# Side-chain preferences of a minibinder against a gonococcal histidine-binding protein

The target was a probable histidine-binding protein from Neisseria gonorrhoeae. Its site combined strands, loops and helices, presenting aromatic and small nonpolar side chains among charged ones.

Target sequence: CGGQGKDAAAPAANPGKVYRVASNAEFAPFESLDSKGNVEGFDVDLMNAMAKAGNFKIEFKHQPWDSLFPALNNGDADIVMSGVTITDDRKQSMDFSDPYFEITQVVLVPKGKKVSSSDDLKKMNKVGVVTGHTGDFSVSKLLGNDNPKIARFENVPLIIKELENGGLDSVVSDSAVIANYVKNNPAKGMDFVTLPDFTTEHYGIAVRKGDEATVKMLNDALEKVRESGEYDKIYAKYFAKEGGQAAK

Starting binder sequence: MTKDEKWFKEHMLRMIKLYAEQLAEEGVSEERIAKFVEEMLKPPNSEDAYIKYMRFMEEVENE

A model of the two together, with the target as the first chain:
């Protein structure tokens, strides 16, 4: 009798590790919740392109900003991608990918209000920032950490609502987020300016301190997405006319 | 200049070209587009290329 090895039916490809990506989806156009509660935006599109190019799997989860970095350190998340500015202070407790986006802090005010220097900020009664964002750090450096003129909020939607209701003189936050708000809400009568004191900042993807393998994986994938032209396609979707929203 | 600094600069130049093409599609004159491009290429400042494009388009739409 001739037994032969027939191949058993090839098993379905086993899923590899799924990297848990924590994000605070209150930061359009980088991340926001769609009508089904899924995270969408520039950060999601870029990470999905990276995952495809780098042959790894990811899963986004929305959570509060102040829980993102604890989740990374506790092992409840593998990656944080949420428009996170790379800073020397943050590098003390986490590692970052190569930078993937450039922004600056801007001052959001009612249209017609003149703001041309940090002295103009110092004269305001209430300047709004989001707690723990680089806008908080920048305004705190200019006005002093304990200055009662600094109003701190949990997220961008809340601080924008307070400005619209007349409870703040200005908001200081990330340029791309503020520009997106102004562009999409022309009837609200808001404008924004830059100040000389606010310099270029870079977003990075955060990982647990010492996780060199994940940093390398992310950097290799980002390089592929940049070299293929896919980064520019994603960028244009959100920051050029073919993104569809600017015409409105 | 670091690898990332070079990449962001090159990316900015590619986006300026895209924005110029979009301005042409909107019927903005070649003279105004040339001034826009000249302003975008001036020494670095704190404003992003997208913000300058957005402000320029607002000016065009309000004329």
């Amino acid at each position: 009798c001739g037994g032969q090895g027939k191949d058993a039916a090839a098993p379905a490809a086993n899923p590899g590790k799924v990297y848990r990506v924590a994000s605070n989806a209150e930061f359009a156009p980088f991340e926001s919740l769609d009508s089904k509660g899924n995270v969408e935006g520039f950060d999601v599109d870029l990470m999905n392109a990276m995952a495809k190019a780098g042959n790894f799997k990811i899963e986004f989860k929305h959570q509060p900003w102040d829980s993102l970095f604890p989740a990374l350190n506790n092992g409840d998340a593998d990656i944080v991608m949420s428009g996170v500015t790379i800073t020397d202070d943050r590098k003390q407790s986490m590692d970052f990918s190569d930078p993937y986006f450039e922004i600056t802090q801007v001052v959001l005010v009612p249209k017609g209000k003149k703001v041309s220097s940090s002295d103009d900020l110092k004269k305001m009664n209430k300047v709004g920032v989001v707690t723990g964002h680089t806008g908080d750090f920048s305004v705190s450096k200019l006005l002093g950490n304990d200055n009662p003129k600094i109003a701190r909020f949990e997220n961008v939607p809340l601080i924008i609502k307070e400005l619209e209701n007349g409870g703040l003189d200005s908001v200081v936050s990330d340029s791309a987020v503020i520009a997106n708000y102004v562009k999409n809400n022309p009837a609200k009568g808001m404008d924004f300016v830059t100040l000389p004191d606010f310099t270029t900042e870079h977003y990075g993807i955060a990982v647990r301190k010492g996780d060199e393998a994940t940093v390398k994986m992310l950097n290799d994938a980002l390089e592929k997405v940049r070299e293929s032209g896919e980064y520019d396609k994603i960028y244009a979707k959100y920051f050029a006319k073919e993104g569809g929203q600017a015409a409105k | 200049m670091t690898k990332d600094e070079k990449w962001f600069k090159e990316h900015m130049l590619r986006m300026i070209k895209l924005y110029a093409e979009q301005l042409a599609e909107e019927g903005v004159s070649e003279e105004r587009i040339a001034k826009f491009v000249e302003e975008m290429l001036k020494p670095p400042n704190s404003e992003d290329a997208y913000i300058k494009y957005m402000r320029f388009m607002e000016e065009v739409e309000n004329e």

The binder had 63 residues in three helices; every residue numbered above 63 here belongs to the target. Helix 1 ran from Pro99 and Arg226 past Tyr235 to Lys241, while helix 3 lay against Ala179, Lys183 and Phe192. All structures were predicted, and every binding outcome was computed from them rather than measured. Each candidate was built from, and compared with, the best design so far, termed the incumbent.

## Helix 1 and the surface from Pro99 to Lys241

The first candidate, Asp4Asn with Gln22Glu, came out slightly ahead in the prediction and became the incumbent. Asn4 exchanged a salt bridge to Arg226 for a hydrogen bond and removed a negative charge beside the target's Asp98, while Glu22 held Lys241 as glutamine had. Relief of repulsion may have contributed, but the binder also shifted, bringing its Asn45 to Glu102 and Thr200.

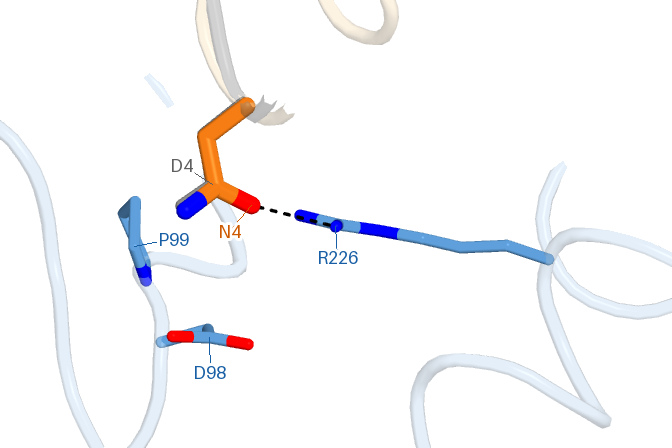
Asp4Asn, with the old side chain in gray, the new in orange, and target residues Asp98, Pro99 and Arg226 in blue. Dashes in these pictures mark polar contacts in a single prediction; the discussion ignores those that don't recur across predictions.

With Trp7Ala, Met15Asn and Glu25Gln, predicted affinity decreased sharply. Trp7 had rested on Arg226 and Tyr231, and Met15 on Asp232 and Tyr235, whereas Glu25 only grazed Lys241. The candidate could not be placed reliably on the target, so the likely cause, loss of nonpolar surface along helix 1, was inferred from the old contacts alone.

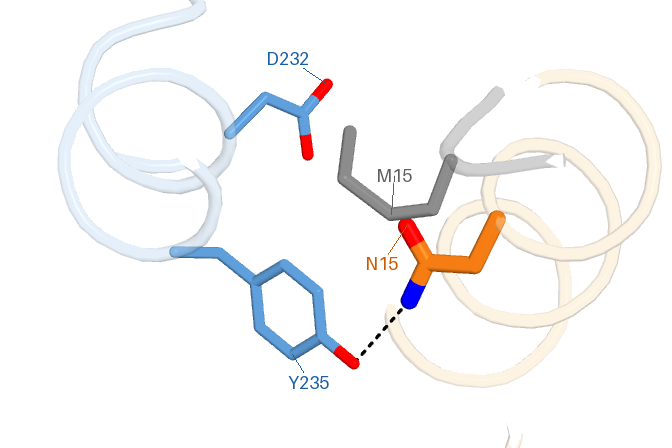
Met15Asn beside target residues Asp232 and Tyr235.

Phe8Tyr with His11Val was computed to be strongly unfavorable. In the incumbent, Phe8 sat among Pro99, Tyr100, Phe101, Glu102 and His202, and His11 lay against Tyr231 and Tyr235 while hydrogen-bonding to Asp232. Again no dependable binding arrangement emerged. An added hydroxyl might have fitted poorly, or valine might have been too short and too poor a helix former; the two effects could not be separated.

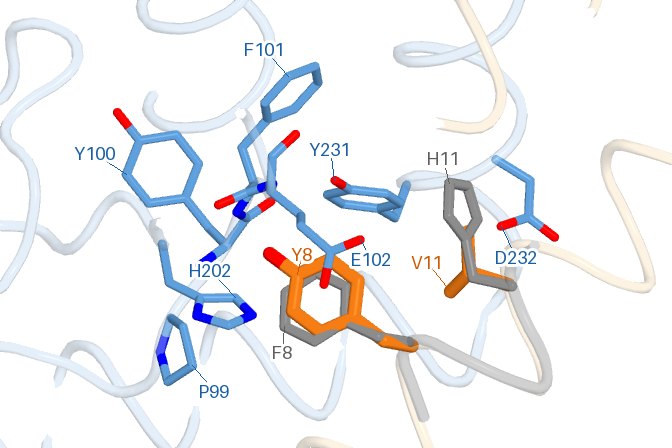
Phe8Tyr and His11Val with target residues including Phe101, His202, Tyr231 and Asp232.

## Helix 3 and positions away from the target

Predicted affinity increased with Glu47Phe, Lys52Ala and Glu58Asp, and all three were carried forward. Glu47, early in helix 3, had touched only Ala176, but phenylalanine also reached Phe101, Ser175, Ala179 and Phe239. The neighboring Ser46 gained hydrogen bonds to Glu102. Since neither Ala52 nor Asp58 had a lasting contact, the likeliest explanation was that a hydrophobic ring suited this largely nonpolar patch better than a carboxylate.

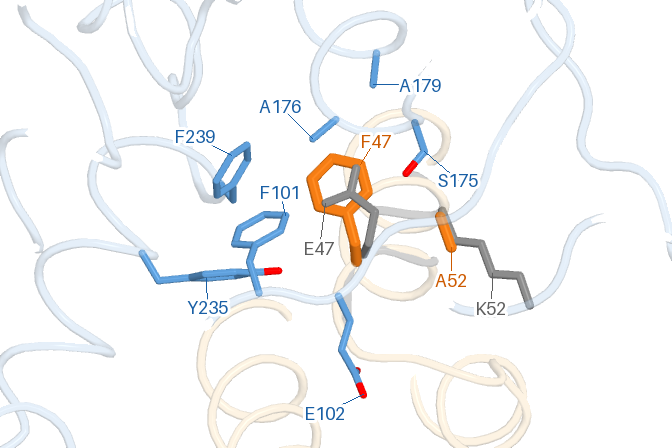
Glu47Phe and Lys52Ala with target residues including Phe101, Ala176, Ala179 and Phe239.

Met12Gly, Leu23Met and Ile33Val left predicted affinity essentially unchanged and were not retained. These positions in helices 1 and 2 made no persistent contact with the target before or after, which may explain why even a glycine within a helix was tolerated.

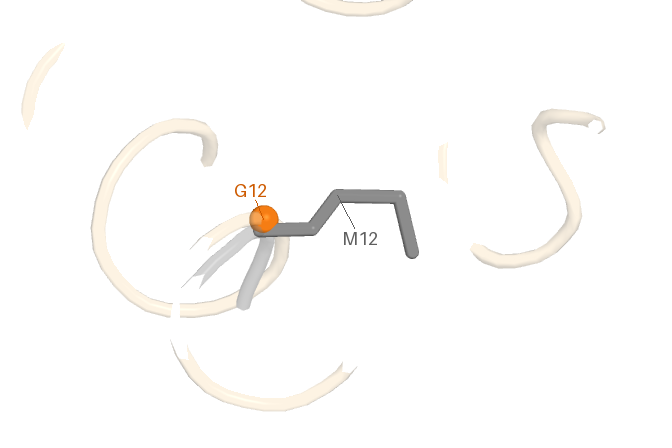
Met12Gly, with no target residue near enough to be drawn.

## The surfaces around Phe101 and Phe192

A candidate bearing Phe8Trp, Phe47Met and Ile51Leu came out level in the prediction, so the incumbent stayed. Trp8 kept Tyr100, Phe101 and Glu102 as neighbors but traded Pro99 and His202 for Tyr231. Met47 covered most of the phenylalanine's patch except Ala179, which Leu51 now touched alongside Phe192. Hydrophobic side chains of different shapes thus appeared acceptable, even though His11 lost its hydrogen bond to Asp232.

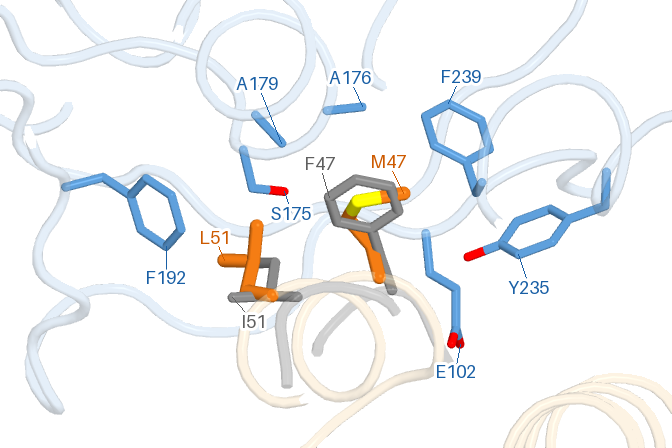
Phe47Met and Ile51Leu with target residues including Ala176, Ala179, Phe192 and Phe239.

Asn4Gly, Phe8Gln and Leu18Ile together were expected to hurt binding severely. Gly4 gave up Asp98, Pro99 and Arg226, and Gln8 left the phenylalanine's pocket, merely brushing Arg226. Position 18 was marginal with either side chain. The loss therefore probably arose near the start of helix 1, where a polar amide would substitute poorly for a buried ring and glycine might loosen the helix.

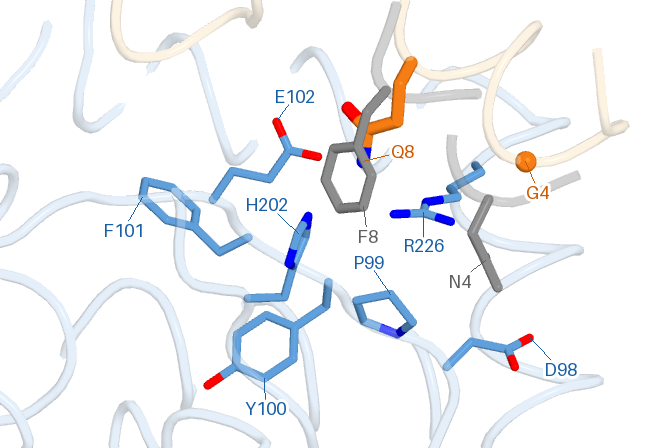
Phe8Gln and Asn4Gly with target residues including Asp98, Pro99, Phe101 and Arg226.

The combination of Glu26Lys, Phe47Ile and Arg55Lys was computed to be neutral and was set aside. Ile47 stayed against Phe101, Ala176 and Phe239 and added Ile103, while Lys55 preserved arginine's salt bridge to Asp191 and its contacts with Phe192. The charge reversal at position 26 removed a salt bridge to Lys241, suggesting that this peripheral pair was dispensable.

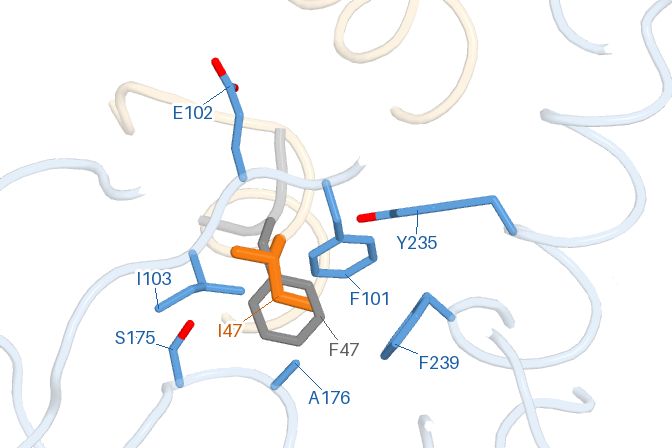
Phe47Ile among target residues including Phe101, Ile103, Ala176 and Phe239.

Tyr50Val, Met54Gln and Arg55Lys likewise made little difference to the prediction, and the incumbent stood. Val50 still met Phe239 and also reached Tyr235. Gln54 lost methionine's contacts with Lys183 and Phe192 but hydrogen-bonded to the Ala179 backbone, and this time Lys55 formed no salt bridge. This stretch of helix 3 seemed accommodating, although new contacts from Leu18 and Glu22 may have offset some loss.

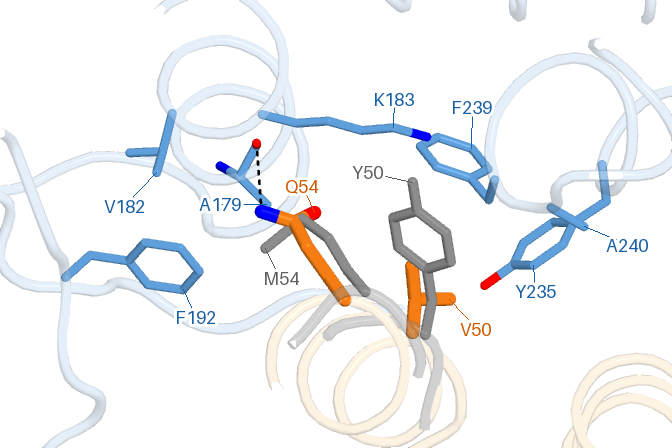
Met54Gln and Tyr50Val with target residues including Ala179, Lys183, Phe192 and Phe239.

## The target's helices and loop from Glu223 to Lys241

Leu18Met, Tyr19Phe and Glu25Gln came out behind in the prediction. Tyr19 had hydrogen-bonded to the Phe239 backbone and leaned on Ala240; lacking the hydroxyl, Phe19 scarcely reached Phe239. Met18 and Gln25 found new partners in the target's tail, from Gln245 to Ala247, but His11 and Ser46 each lost a hydrogen bond. Plausibly, contacts with a chain end could not replace the positioning supplied by tyrosine, though that replacement was not tested alone.

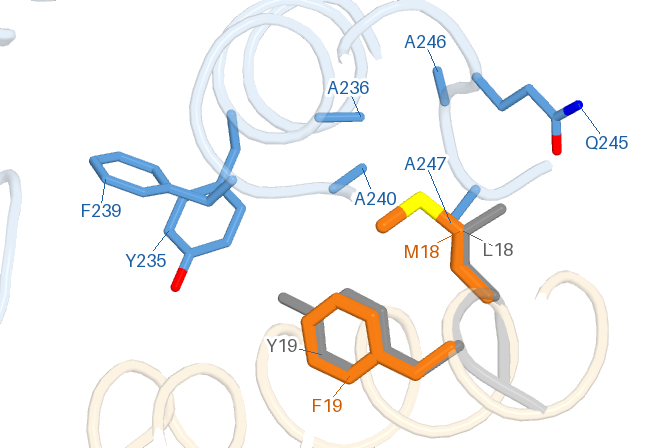
Leu18Met and Tyr19Phe with target residues including Ala236, Phe239, Ala240 and Ala246.

For Lys3Ser with Tyr50Phe, predicted affinity held steady, and neither was kept. Ser3 lost lysine's salt bridge to Glu223, while Phe50 lay against Phe239 as tyrosine had. Neither the ion pair at the binder's tip nor the hydroxyl at position 50 appeared essential.

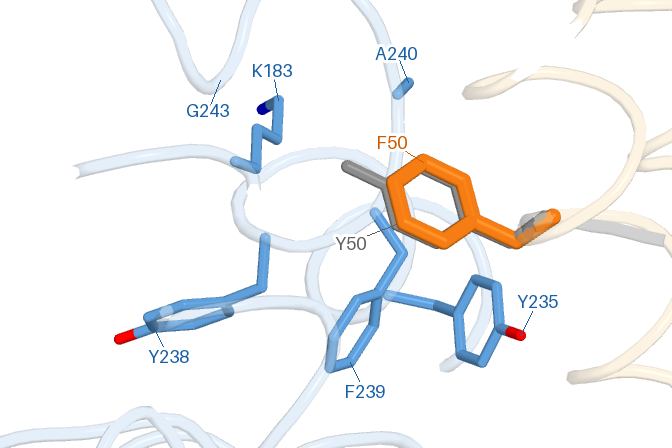
Tyr50Phe with target residues including Lys183, Tyr235, Phe239 and Ala240.

Arg14His with Tyr53Met was computed to be probably unfavorable, leaving the incumbent in place. His14 still hydrogen-bonded to Asp232, but this shorter, mostly uncharged side chain did not reproduce arginine's salt bridge. In helix 3, Met53 lost the tyrosine's contact with Ala240, and Met54 came away from Ala179 and Lys183. If the decline was real, either replacement could have caused it.

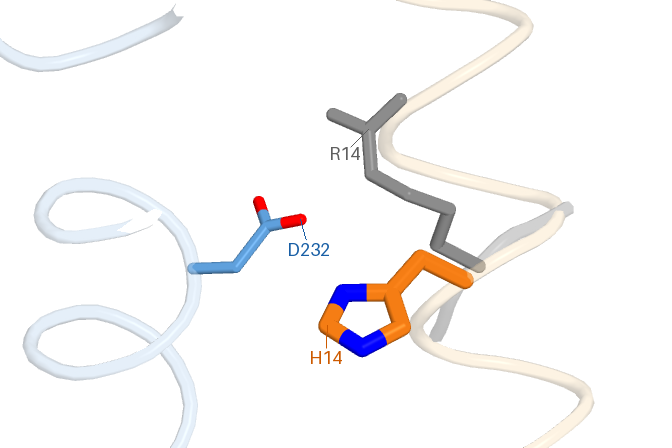
Arg14His beside target residue Asp232.

Predicted affinity decreased with Trp7Gln, Glu22Val and Ser46Arg. Gln7 remained on Arg226 and hydrogen-bonded to Glu223 but no longer met Tyr231. Val22 lost the hydrogen bond to the Lys241 backbone, and Arg46 replaced serine's hydrogen bonds to Glu102 with a salt bridge. The result was consistent with a need for a large ring at position 7, as with the earlier alanine, although both candidates carried other replacements.

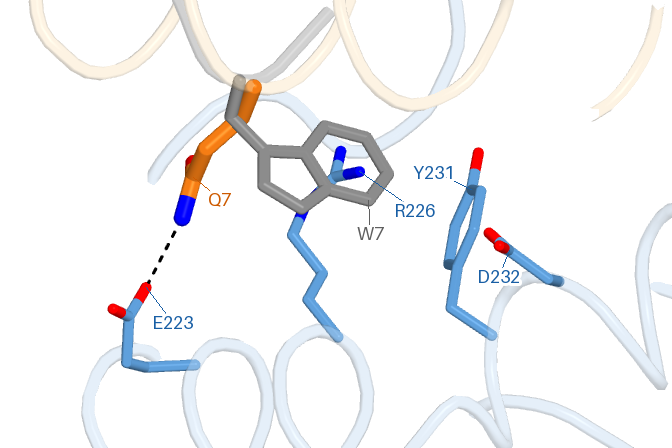
Trp7Gln with target residues Glu223, Arg226, Tyr231 and Asp232.

## The Ala176 patch and the binder's connecting segments

A candidate with Asn4Asp, Phe47Leu and Arg55Lys was expected neither to help nor to hurt, and was not adopted. Leu47 settled against Phe101, Ile103, Ser175, Ala176 and Phe239, again suggesting that this patch favored nonpolar bulk without requiring a ring. Lys55 kept the salt bridge to Asp191. Asp4 regained both its salt bridge to Arg226 and its closeness to Asp98, so any preference for asparagine was presumably small.

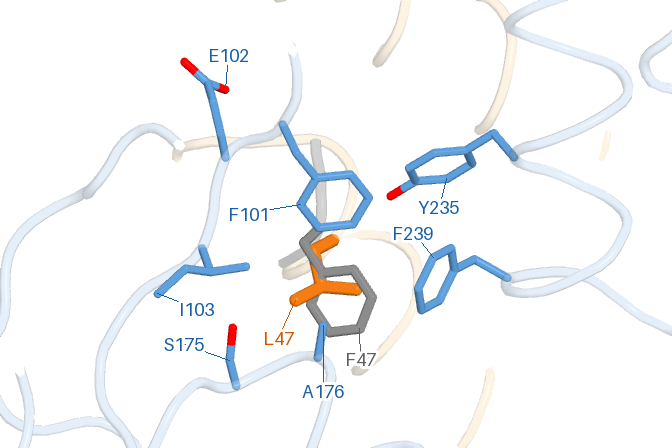
Phe47Leu among target residues including Phe101, Ile103, Ala176 and Phe239.

Ile33Val, Lys35Ala and Pro43Ala came out slightly ahead in the prediction and were carried forward. These positions, in helix 2 and the following loop, had no stable target contact in either form, and Ser46 actually lost its hydrogen bonds to Glu102. The contacts did not explain the gain.

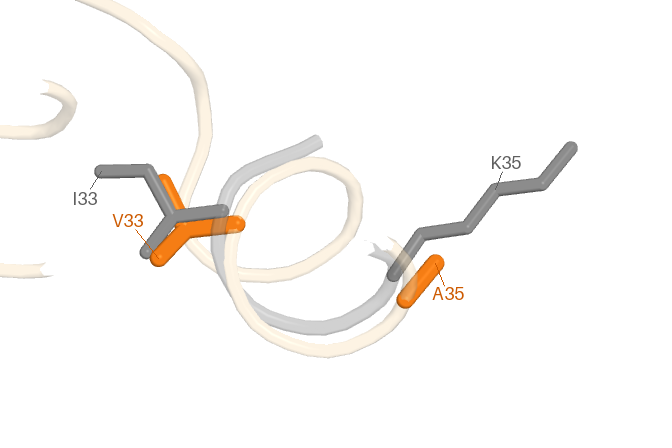
Ile33Val and Lys35Ala, with no target residue close enough to appear.

## The interface as a whole

That candidate was the best overall, with a confidently modelled interface and a predicted affinity far above that of the starting design. It carried Asp4Asn, Gln22Glu, Ile33Val, Lys35Ala, Pro43Ala, Glu47Phe, Lys52Ala and Glu58Asp.

Final binder sequence: MTKNEKWFKEHMLRMIKLYAEELAEEGVSEERVAAFVEEMLKAPNSFDAYIAYMRFMDEVENE

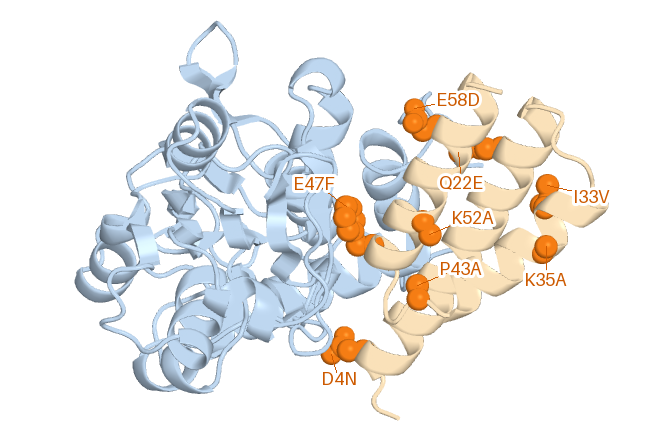
The final complex, with the target in pale blue, the binder in pale orange, and side chains that differ from the start as orange spheres.

Because replacements always came in groups, the preferences of single positions remained inferences. On helix 1, the predictions favored tryptophan at position 7 against Arg226 and Tyr231, phenylalanine or tryptophan at position 8 beside Phe101, and retention of His11 and Met15 over Tyr235. They also favored Tyr19, able to hydrogen-bond to the Phe239 backbone, and less certainly Arg14 opposite Asp232. On helix 3, they favored a sizable hydrophobic residue at position 47, between Phe101, Ala176 and Phe239, where phenylalanine, methionine, isoleucine and leucine served comparably.

Positions 50, 51, 54 and 55 tolerated the alternatives tried, and the outlying salt bridges from Lys3 and Glu26 appeared optional. The predictions argued against small or polar side chains at positions 7, 8 and 15, against pairing tyrosine at position 8 with valine at position 11, and against leaving a carboxylate at position 47 beside the target's nonpolar patch.